# Redesigning One Face of a Helical Minibinder

The target was a DUF2127 domain-containing protein from Oceanospirillaceae; the sequence below may be a single domain of it. The binder was a 63-residue minibinder.

Target sequence: MALQHWLGRGWLAIVFATVYIISQATIASTLHSANASNLLFAFQFTYDAENFRELLASISDAQLAGLQAHFAYDHIHPLWYGGLIVTLTAWLLKKNGLRGRWNLLIAVGVVPSLMDVIENSIHEPLMFETAIPTDPAVTVAAICATIKWSMALGYLLMAIALGVRAAIQANDEKTSK
Starting binder sequence: SEPLKVGIAITRLLDEEAEREIRRIREEGGGEEAEAAVERVRRRTRILRDTVLAAAILLQMPN

Computed backbone of the complex, before any changes:
């Protein structure tokens, strides 16, 4: 399979992992320095525009500025995260000898990044106060966040399961190459 | 980060266990079969190390 072979090169996963770690550390540092680390989750799982407005009103100017600043990095972050999921999944499938319909896991791996992009496109104007929170927009963003985090957990568990399976196969296989 | 630190600690435990197993294999005898078994242990350990680190990386939020 050309897609699994191309994307399943181990060095691609390493490159995406490295850039992802740097990007995530930068975002985390930005939020931590503004005492806003917990606020990102709070906003992402706010389903209701009234609660979103109340949360915005409850935070300090410094916390809001930190949330605003993190978007500079969060625009490109989905590329690194999505690239990591896709390349890691392809690599793990290759290591497990899983082909055919298993490659759907690679394609589906872009969905958390798409959800992140949609969520950020809704949240950024709200946090920069260039748009007013509305129930359609806030609810959609929260659904996207829920899908993103649920799928991130799913891919974490899958990566562990496939990694363990590959290790078991490596232990049982004779060296015939 | 705390997930990455835990992941690194787990990789050290995996490496220690691998070294113990390799010593055991070599104490039982040498030769081509023993070195093939050592290579299987090294390959298995490498995959497990990569898995642990990948999991630790995936656990790092805020996204």
């Amino acid at each position: 399979m050309a897609l699994q072979h191309w994307l399943g090169r181990g060095w691609l996963a390493i490159v995406f992992a490295t850039v992802y770690i740097i990007s995530q550390a930068t975002i985390a540092s930005t939020l931590h320095s503004a005492n806003a680390s917990n606020l990102l989750f709070a906003f992402q799982f706010t389903y209701d525009a009234e609660n979103f407005r109340e949360l915005l009103a409850s935070i300090s100017d410094a916390q809001l500025a930190g949330l605003q600043a993190h978007f500079a990095y969060d625009h490109i972050h989905p590329l690194w995260y999505g690239g990591l999921i896709v390349t890691l999944t392809a690599w793990l499938l290759k290591k497990n000898g899983l082909r055919g319909r298993w490659n759907l896991l690679i394609a589906v791996g872009v969905v958390p990044s798409l959800m992140d992009v949609i969520e950020n496109s809704i949240h950024e104007p709200l946090m920069f106060e260039t748009a007013i929170p509305t129930d359609p927009a806030v609810t959609v963003a929260a659904i996207c966040a829920t899908i993103k985090w649920s799928m991130a957990l799913g891919y974490l568990l899958m990566a562990i399961a496939l990694g363990v399976r590959a290790a078991i196969q490596a232990n049982d296989e004779k060296t015939s190459k | 980060s705390e997930p990455l630190k835990v992941g690194i600690a787990i990789t050290r435990l995996l490496d220690e266990e691998a070294e113990r197993e390799i010593r055991r294999i070599r104490e039982e005898g040498g030769g081509e079969e023993a070195e093939a078994a050592v290579e299987r242990v090294r390959r298995r350990t490498r995959i497990l190390r990569d898995t642990v680190l990948a999991a630790a990386i995936l656990l790092q939020m805020p996204n």

Every structure and every outcome here was computed; no affinity was measured, so the verdicts on binding are predictions.

The binder had two helices joined by a glycine-rich turn, and the second helix made nearly all the contacts. Near its beginning, R43, R44, I47 and L48 met the target's A166, A167, A170 and N171. In its middle, T51, A54 and A55 met I160, G163 and L88. Towards its end, I57, L58, L59 and M61 met Y20, I21, L84, L88, W149 and L156. The target surface was therefore mostly greasy and aromatic, with some polar groups.

Each trial modified the best design so far, called the parent sequence.

## 1. I57L and L58D

Both substitutions fell near the end of helix 2. In the parent sequence, I57 rested on the target's Y20 and I21, while L58 sat among L84, L88 and L156. I57L kept a greasy side chain; L58D exchanged one for a negative charge.

With I57L and L58D in place, binding was predicted to fall by a wide margin, and the parent sequence stood. The modelled complex was too uncertain for new contacts to be read. A likely reason is that D58 put a charge among three leucines.

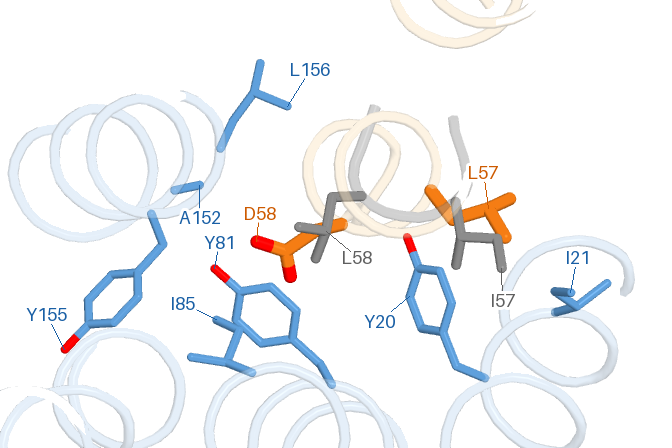
Close-up of I57L and L58D, with the old side chains gray, the new ones orange and target residues, including Y20, I21 and L156, blue. These views use one predicted model apiece and draw its polar contacts as dashes; the text follows the consensus of the predictions, so the two can differ.

## 2. I57L and Q60E

I57L appeared again, this time with Q60E. I57 touched the target's Y20 and I21. Q60 contributed a hydrogen bond from its backbone to Y20, so the substitution left the bonding group itself in place but made the side chain negative.

I57L with Q60E was probably a worse binder, though the drop was not among the largest. The parent sequence was kept. No dependable contacts could be assigned to the variant; the added charge beside a largely greasy patch may have been unfavorable.

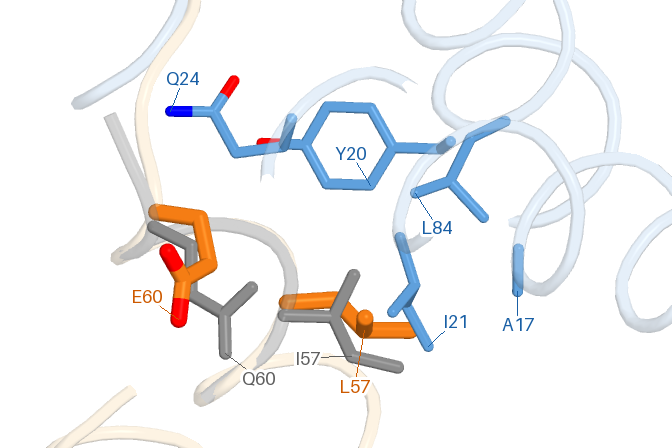
Close-up of I57L and Q60E, with target residues A17, Y20, I21, Q24 and L84.

## 3. R43L, D50N and N63A

These substitutions were spread along the binder. R43 lay against the target's A170, D50 against W91, and N63, in the tail after helix 2, against H77. R43L and D50N each removed a charge, and N63A removed a polar side chain's amide.

The triple variant was predicted to show much weaker binding than the parent sequence, which was retained. Its placement on the target was unclear, so the loss could not be assigned to any one position. Losing charged or polar groups at three contact points may have contributed.

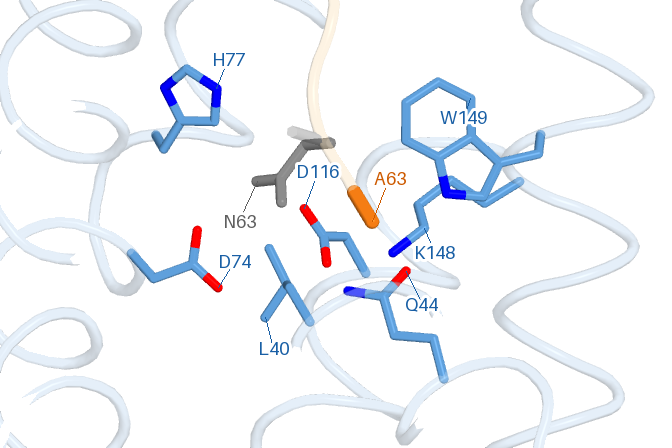
Close-up of N63A, with nearby target residues including H77, K148 and W149.

## 4. I57T and M61Q

Both substitutions made the end of helix 2 more polar. I57 touched the target's Y20 and I21. M61 lay on W149 and made a backbone hydrogen bond to Q24.

With I57T and M61Q introduced, the predicted affinity of the binder for the target rose clearly. Both were carried forward. T57 still met Y20 and I21 and added A17; Q61 still covered W149, but its backbone now bonded to Y20. These shifts were modest and did not by themselves explain the gain, nor did the trial separate the two substitutions.

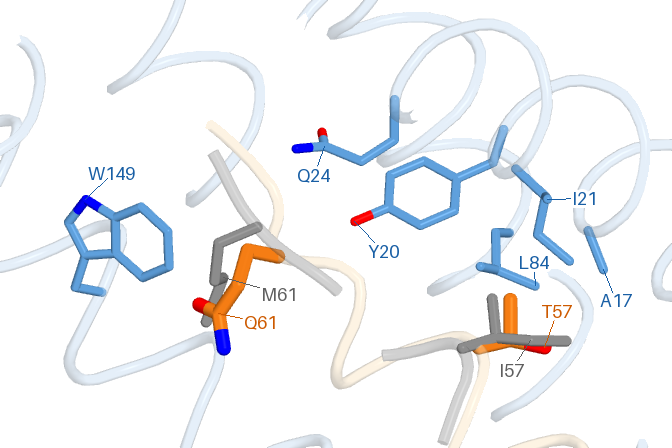
Close-up of I57T and M61Q, with target residues including A17, Y20, I21 and W149.

## 5. T57L and Q61N

The same two positions changed again. T57 touched the target's A17, Y20 and I21; Q61 lay on W149, with its backbone bonded to Y20. T57L restored a greasy side chain, and Q61N shortened the polar one while keeping its amide.

The sequence containing T57L and Q61N was predicted to bind the target far more loosely, so T57 and Q61 stayed. L57 gave up Y20 but reached L84, while N61 kept both of its parent's contacts. Elsewhere, N63 met H77 and L58 lost L84. Contacts this similar did not account for so large a fall.

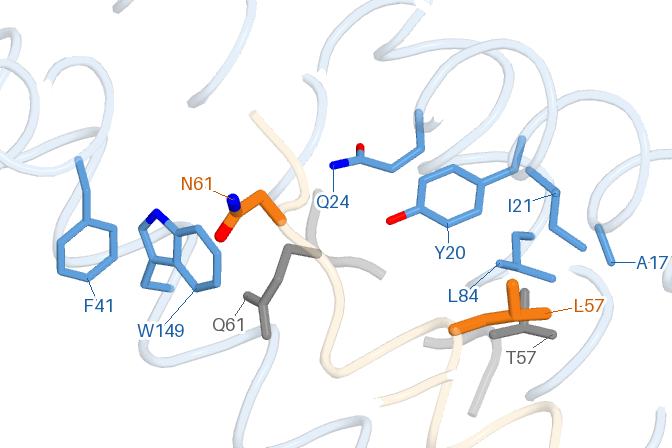
Close-up of T57L and Q61N, with target residues including A17, Y20, I21, L84 and W149.

## 6. R43H and Q61R

R43 lay on the target's A170, and its side chain hydrogen-bonded to that residue's backbone. At the other end of the contact, Q61 lay on W149 and made a backbone bond to Y20. R43H gave a smaller side chain that is less reliably charged; Q61R added a long, positive one.

With R43H and Q61R in place, binding was predicted to drop steeply, and neither was kept. The model did not settle on a trustworthy arrangement. Losing arginine's reach and steady charge at position 43 may have played a part, but Q61R could equally have been responsible.

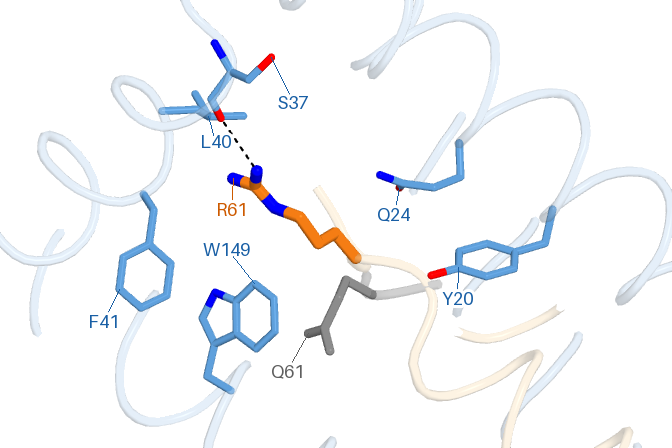
Close-up of Q61R, with target residues including Y20, Q24, F41 and W149.

## 7. T11S, E21R and Q60S

T11 and E21, on helix 1, had no lasting contact with the target. Q60 did: its side chain lay on Y20 and Q24, and its backbone bonded to Q24. Q60S left a much shorter side chain there.

T11S, E21R and Q60S together made what was probably a much worse binder, and the parent sequence stood. The variant's contacts were unresolved. The smaller S60 probably covered less of Y20 and Q24, though E21R also reversed a charge.

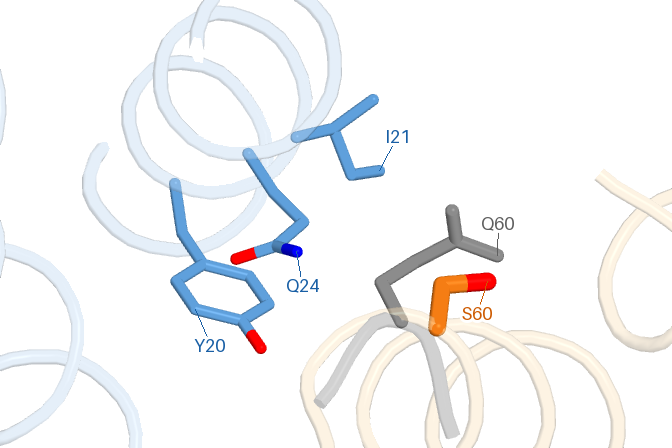
Close-up of Q60S, the variant laid onto the earlier design's pose, with target residues Y20, I21 and Q24.

## 8. A36Y, Q60L and P62F

A36, early in helix 2, made no steady contact. Q60 covered the target's Y20 and Q24 and bonded to Q24 through its backbone. P62 lay on Y81, W149 and A152, with a backbone bond to H77. All three substitutions brought in larger or greasier side chains.

This variant was predicted to show stronger binding than the parent sequence, by a clear step, and all three substitutions were carried forward. L60 now covered Y20 and I21, F62 met W149, A152 and L153, and Y36 only grazed E173. R43 gained a salt bridge to E173, and L58 exchanged L84 for Y155, while T57 let go of A17. Greasy and aromatic side chains at 60 and 62 plausibly suited this surface, despite the lost backbone bonds.

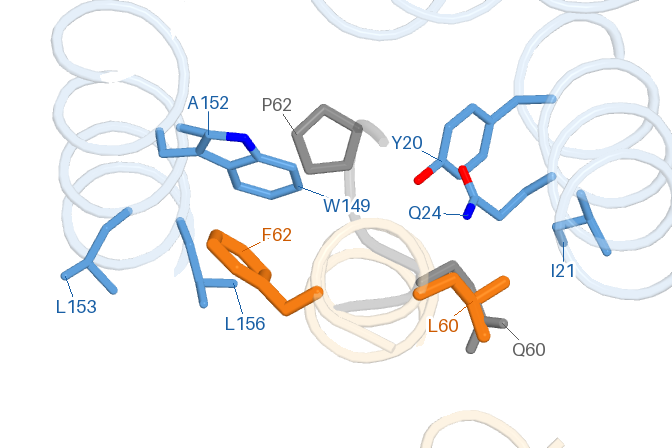
Close-up of Q60L and P62F, the old binder laid onto the new pose, with target residues including Y20, I21, W149 and L153.

## 9. L58G and L60E

L58 sat against the target's L88, Y155 and L156, and L60 against Y20 and I21. L58G removed a side chain altogether; L60E replaced a greasy one with a negative charge.

With L58G and L60E introduced, the predicted affinity fell sharply, and both leucines were retained. The binder took up a different pose in which neither G58 nor E60 held a lasting contact. Losing two greasy anchors together is the likely reason.

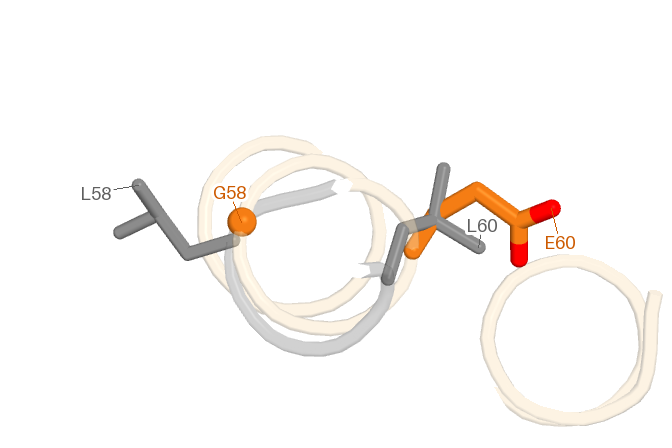
Close-up of L58G and L60E, the old binder laid onto the new pose, with no target residue close enough to be drawn.

## 10. Y36A, Q61M and F62P

Y36 grazed the target's E173. Q61 lay on Y81 and W149, with a side-chain hydrogen bond to Y81 and a backbone one to Y20. F62 covered W149, A152 and L153. All three substitutions restored residues from the starting binder.

The sequence containing them was predicted to bind the target much more loosely, so Y36, Q61 and F62 remained. M61 kept W149 and the backbone bond but lost Y81. P62 reached Y81 and K148 but lost L153, and R40 gained contacts with K174. Losing the polar link to Y81 and the aromatic ring at 62 may explain part of the fall.

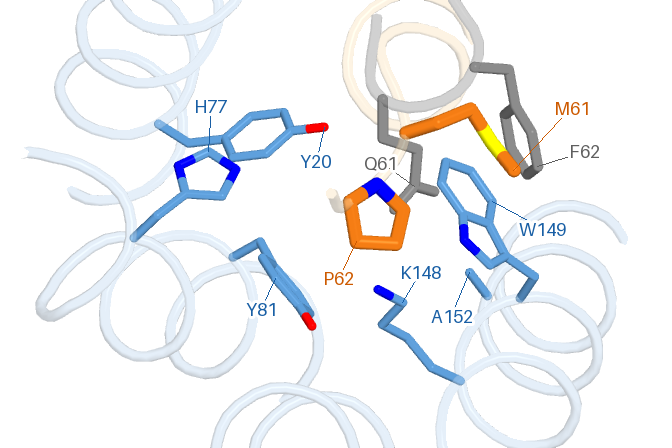
Close-up of Q61M and F62P, the old binder laid onto the new pose, with target residues including Y20, Y81, W149 and A152.

## 11. A55V and T57R

A55 was a small residue against the target's I160, and T57 touched Y20 and I21. A55V added bulk; T57R added both length and a positive charge.

With A55V and T57R in place, binding was predicted to fall heavily, and the parent sequence was kept. The model gave no reliable view of the new side chains. A charge beside I21 was probably unwelcome, but the effect of A55V could not be separated.

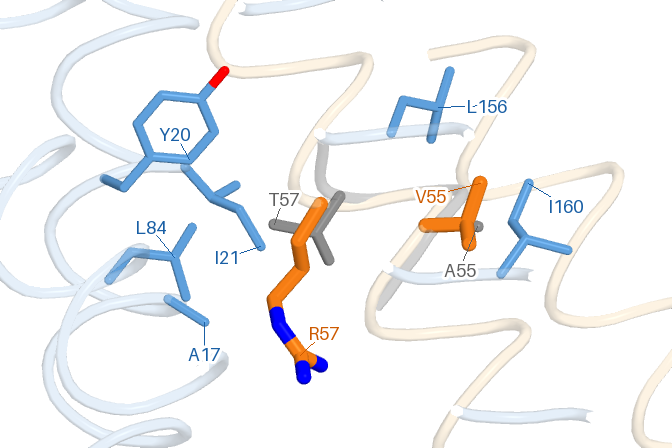
Close-up of A55V and T57R, the variant laid onto the earlier design's pose, with target residues including Y20, I21 and I160.

## 12. Y36D, L60P and F62P

Y36 grazed the target's E173, L60 covered Y20 and I21, and F62 covered W149, A152 and L153. The substitutions put an acid near E173 and two prolines at the end of helix 2.

Y36D, L60P and F62P together made what was probably a far worse binder, and none was adopted. Contacts could not be assigned. Proline fits poorly within a helix, so L60P may have disturbed this end of the binder.

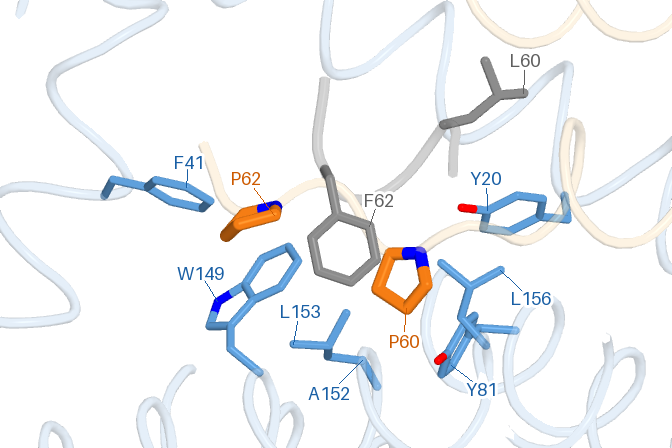
Close-up of L60P and F62P, the variant laid onto the earlier design's pose, with target residues including Y20, Y81, W149 and L153.

## 13. R43K and L48H

R43 touched the target's A170, hydrogen-bonded to its backbone and formed a salt bridge with E173. L48 lay on A167. R43K kept the positive charge; L48H replaced a greasy side chain with a more polar ring.

This variant was predicted to show far weaker binding than the parent sequence, which stood. Its pose was too doubtful to interpret. L48H probably suited A167 less well, though R43K may also have cost something.

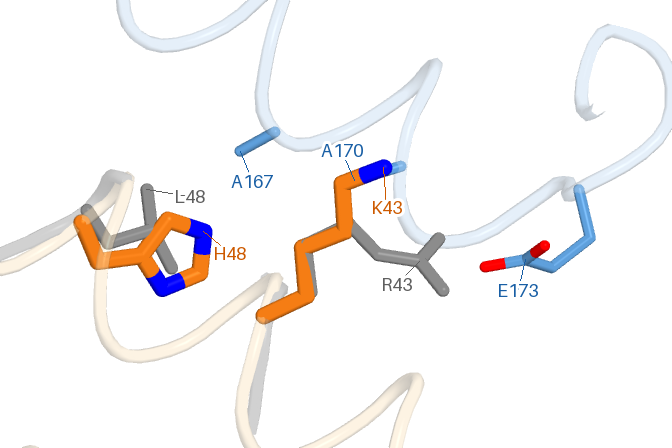
Close-up of R43K and L48H, the variant laid onto the earlier design's pose, with target residues A167, A170 and E173.

## 14. R49K and N63T

R49, on helix 2, had no steady contact with the target, and N63, in the tail, only brushed Q24. R49K preserved the positive charge, and N63T exchanged one small polar side chain for another.

With R49K and N63T introduced, the predicted affinity rose clearly, and both were carried forward. Neither K49 nor T63 made a steady contact. The one recorded shift was at L58, which regained L84 and left Y155. The contacts therefore offered no firm explanation.

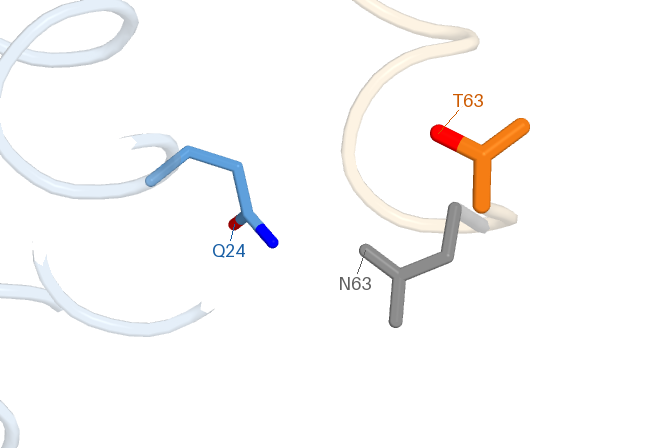
Close-up of N63T, with target residue Q24.

## 15. A55W, T57V and Q61H

A55 lay against the target's I160 and T57 against Y20 and I21. Q61 covered Y81 and W149, with a side-chain bond to Y81 and a backbone bond to Y20. A55W was a very large increase in size, T57V removed a hydroxyl, and Q61H introduced a ring.

The sequence containing these substitutions was predicted to bind the target far more loosely, and the parent sequence was retained. No clear set of contacts emerged. Tryptophan may simply have been too large for the space A55 occupied.

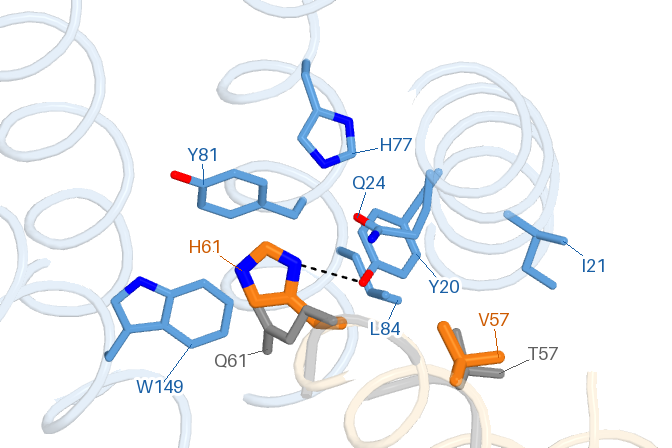
Close-up of T57V and Q61H, with target residues including Y20, I21, Y81 and W149.

## 16. L60R and F62V

L60 covered the target's Y20 and I21, and F62 covered W149, A152 and L153. L60R brought in a long positive side chain; F62V kept a greasy one but lost the aromatic ring and much of its size.

With L60R and F62V in place, binding was predicted to fall a long way, and neither was kept. The new contacts were not resolved. A charge at position 60 probably matched the greasy patch poorly, while the smaller V62 may have covered less of it.

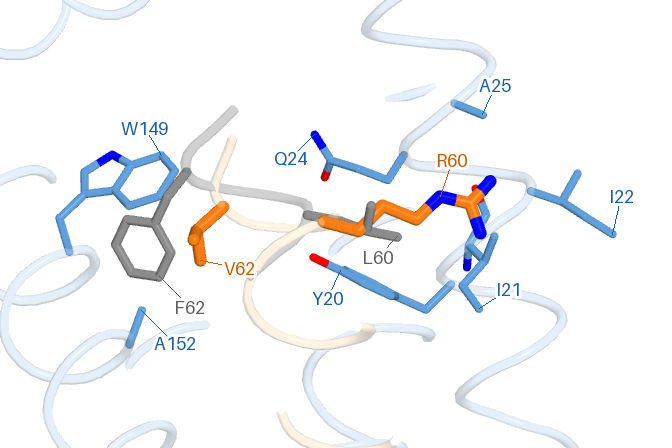
Close-up of L60R and F62V, the variant laid onto the earlier design's pose, with target residues including Y20, I21, W149 and A152.

## The Best Design

The best design was the parent sequence left by trial 14. It combined I57T and M61Q, then A36Y, Q60L and P62F, then R49K and N63T, and was predicted to bind far more strongly than the starting binder.

Final binder sequence: SEPLKVGIAITRLLDEEAEREIRRIREEGGGEEAEYAVERVRRRTRILKDTVLAAATLLLQFT

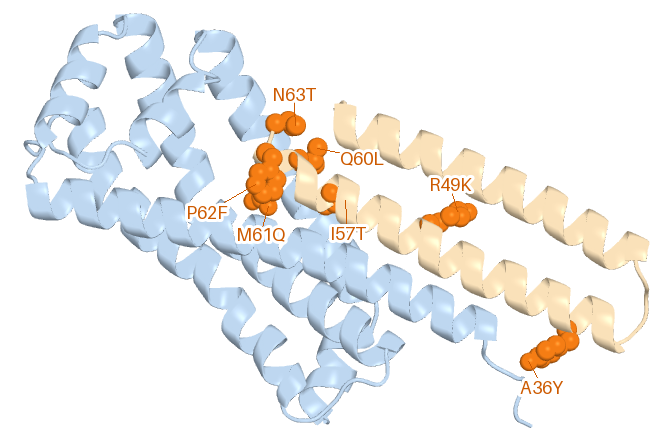
The whole final complex, with the target pale blue, the binder pale orange and the side chains that differ from the start shown as orange spheres.

## What This Target Wants from a Binder

The predictions favored a second helix with different chemistry along its length. Since every trial combined substitutions, the lessons for single positions remain tentative.

At its beginning, R43 is best left as arginine: it met A170 and E173, and the sets containing leucine, histidine or lysine there were all predicted to do worse. R44, which bonded to N171, was never varied. L48 should probably stay greasy against A167.

In the middle, A55 is best kept small beside I160, since the sets with valine or tryptophan there both lost ground in the predictions.

The far end carried most of the substitutions that came with predicted gains. Position 57 favored threonine against Y20 and I21; leucine, valine and arginine appeared only in sets predicted to be worse. Position 58 favored leucine among L84, L88 and L156, not aspartate or glycine. Position 60 favored leucine on Y20 and I21, while charged residues, serine and proline all came with predicted losses. Position 61 favored glutamine, which can bond to Y81 while covering W149. Position 62 favored phenylalanine on W149, A152 and L153 over proline or valine.

The main things to avoid are charges at positions 58 and 60, extra bulk at 55, and proline at 60. Contacts are also an incomplete guide: R49K and N63T came with a predicted gain without touching the target steadily, while T57L and Q61N kept most of their contacts and still came with a large predicted loss.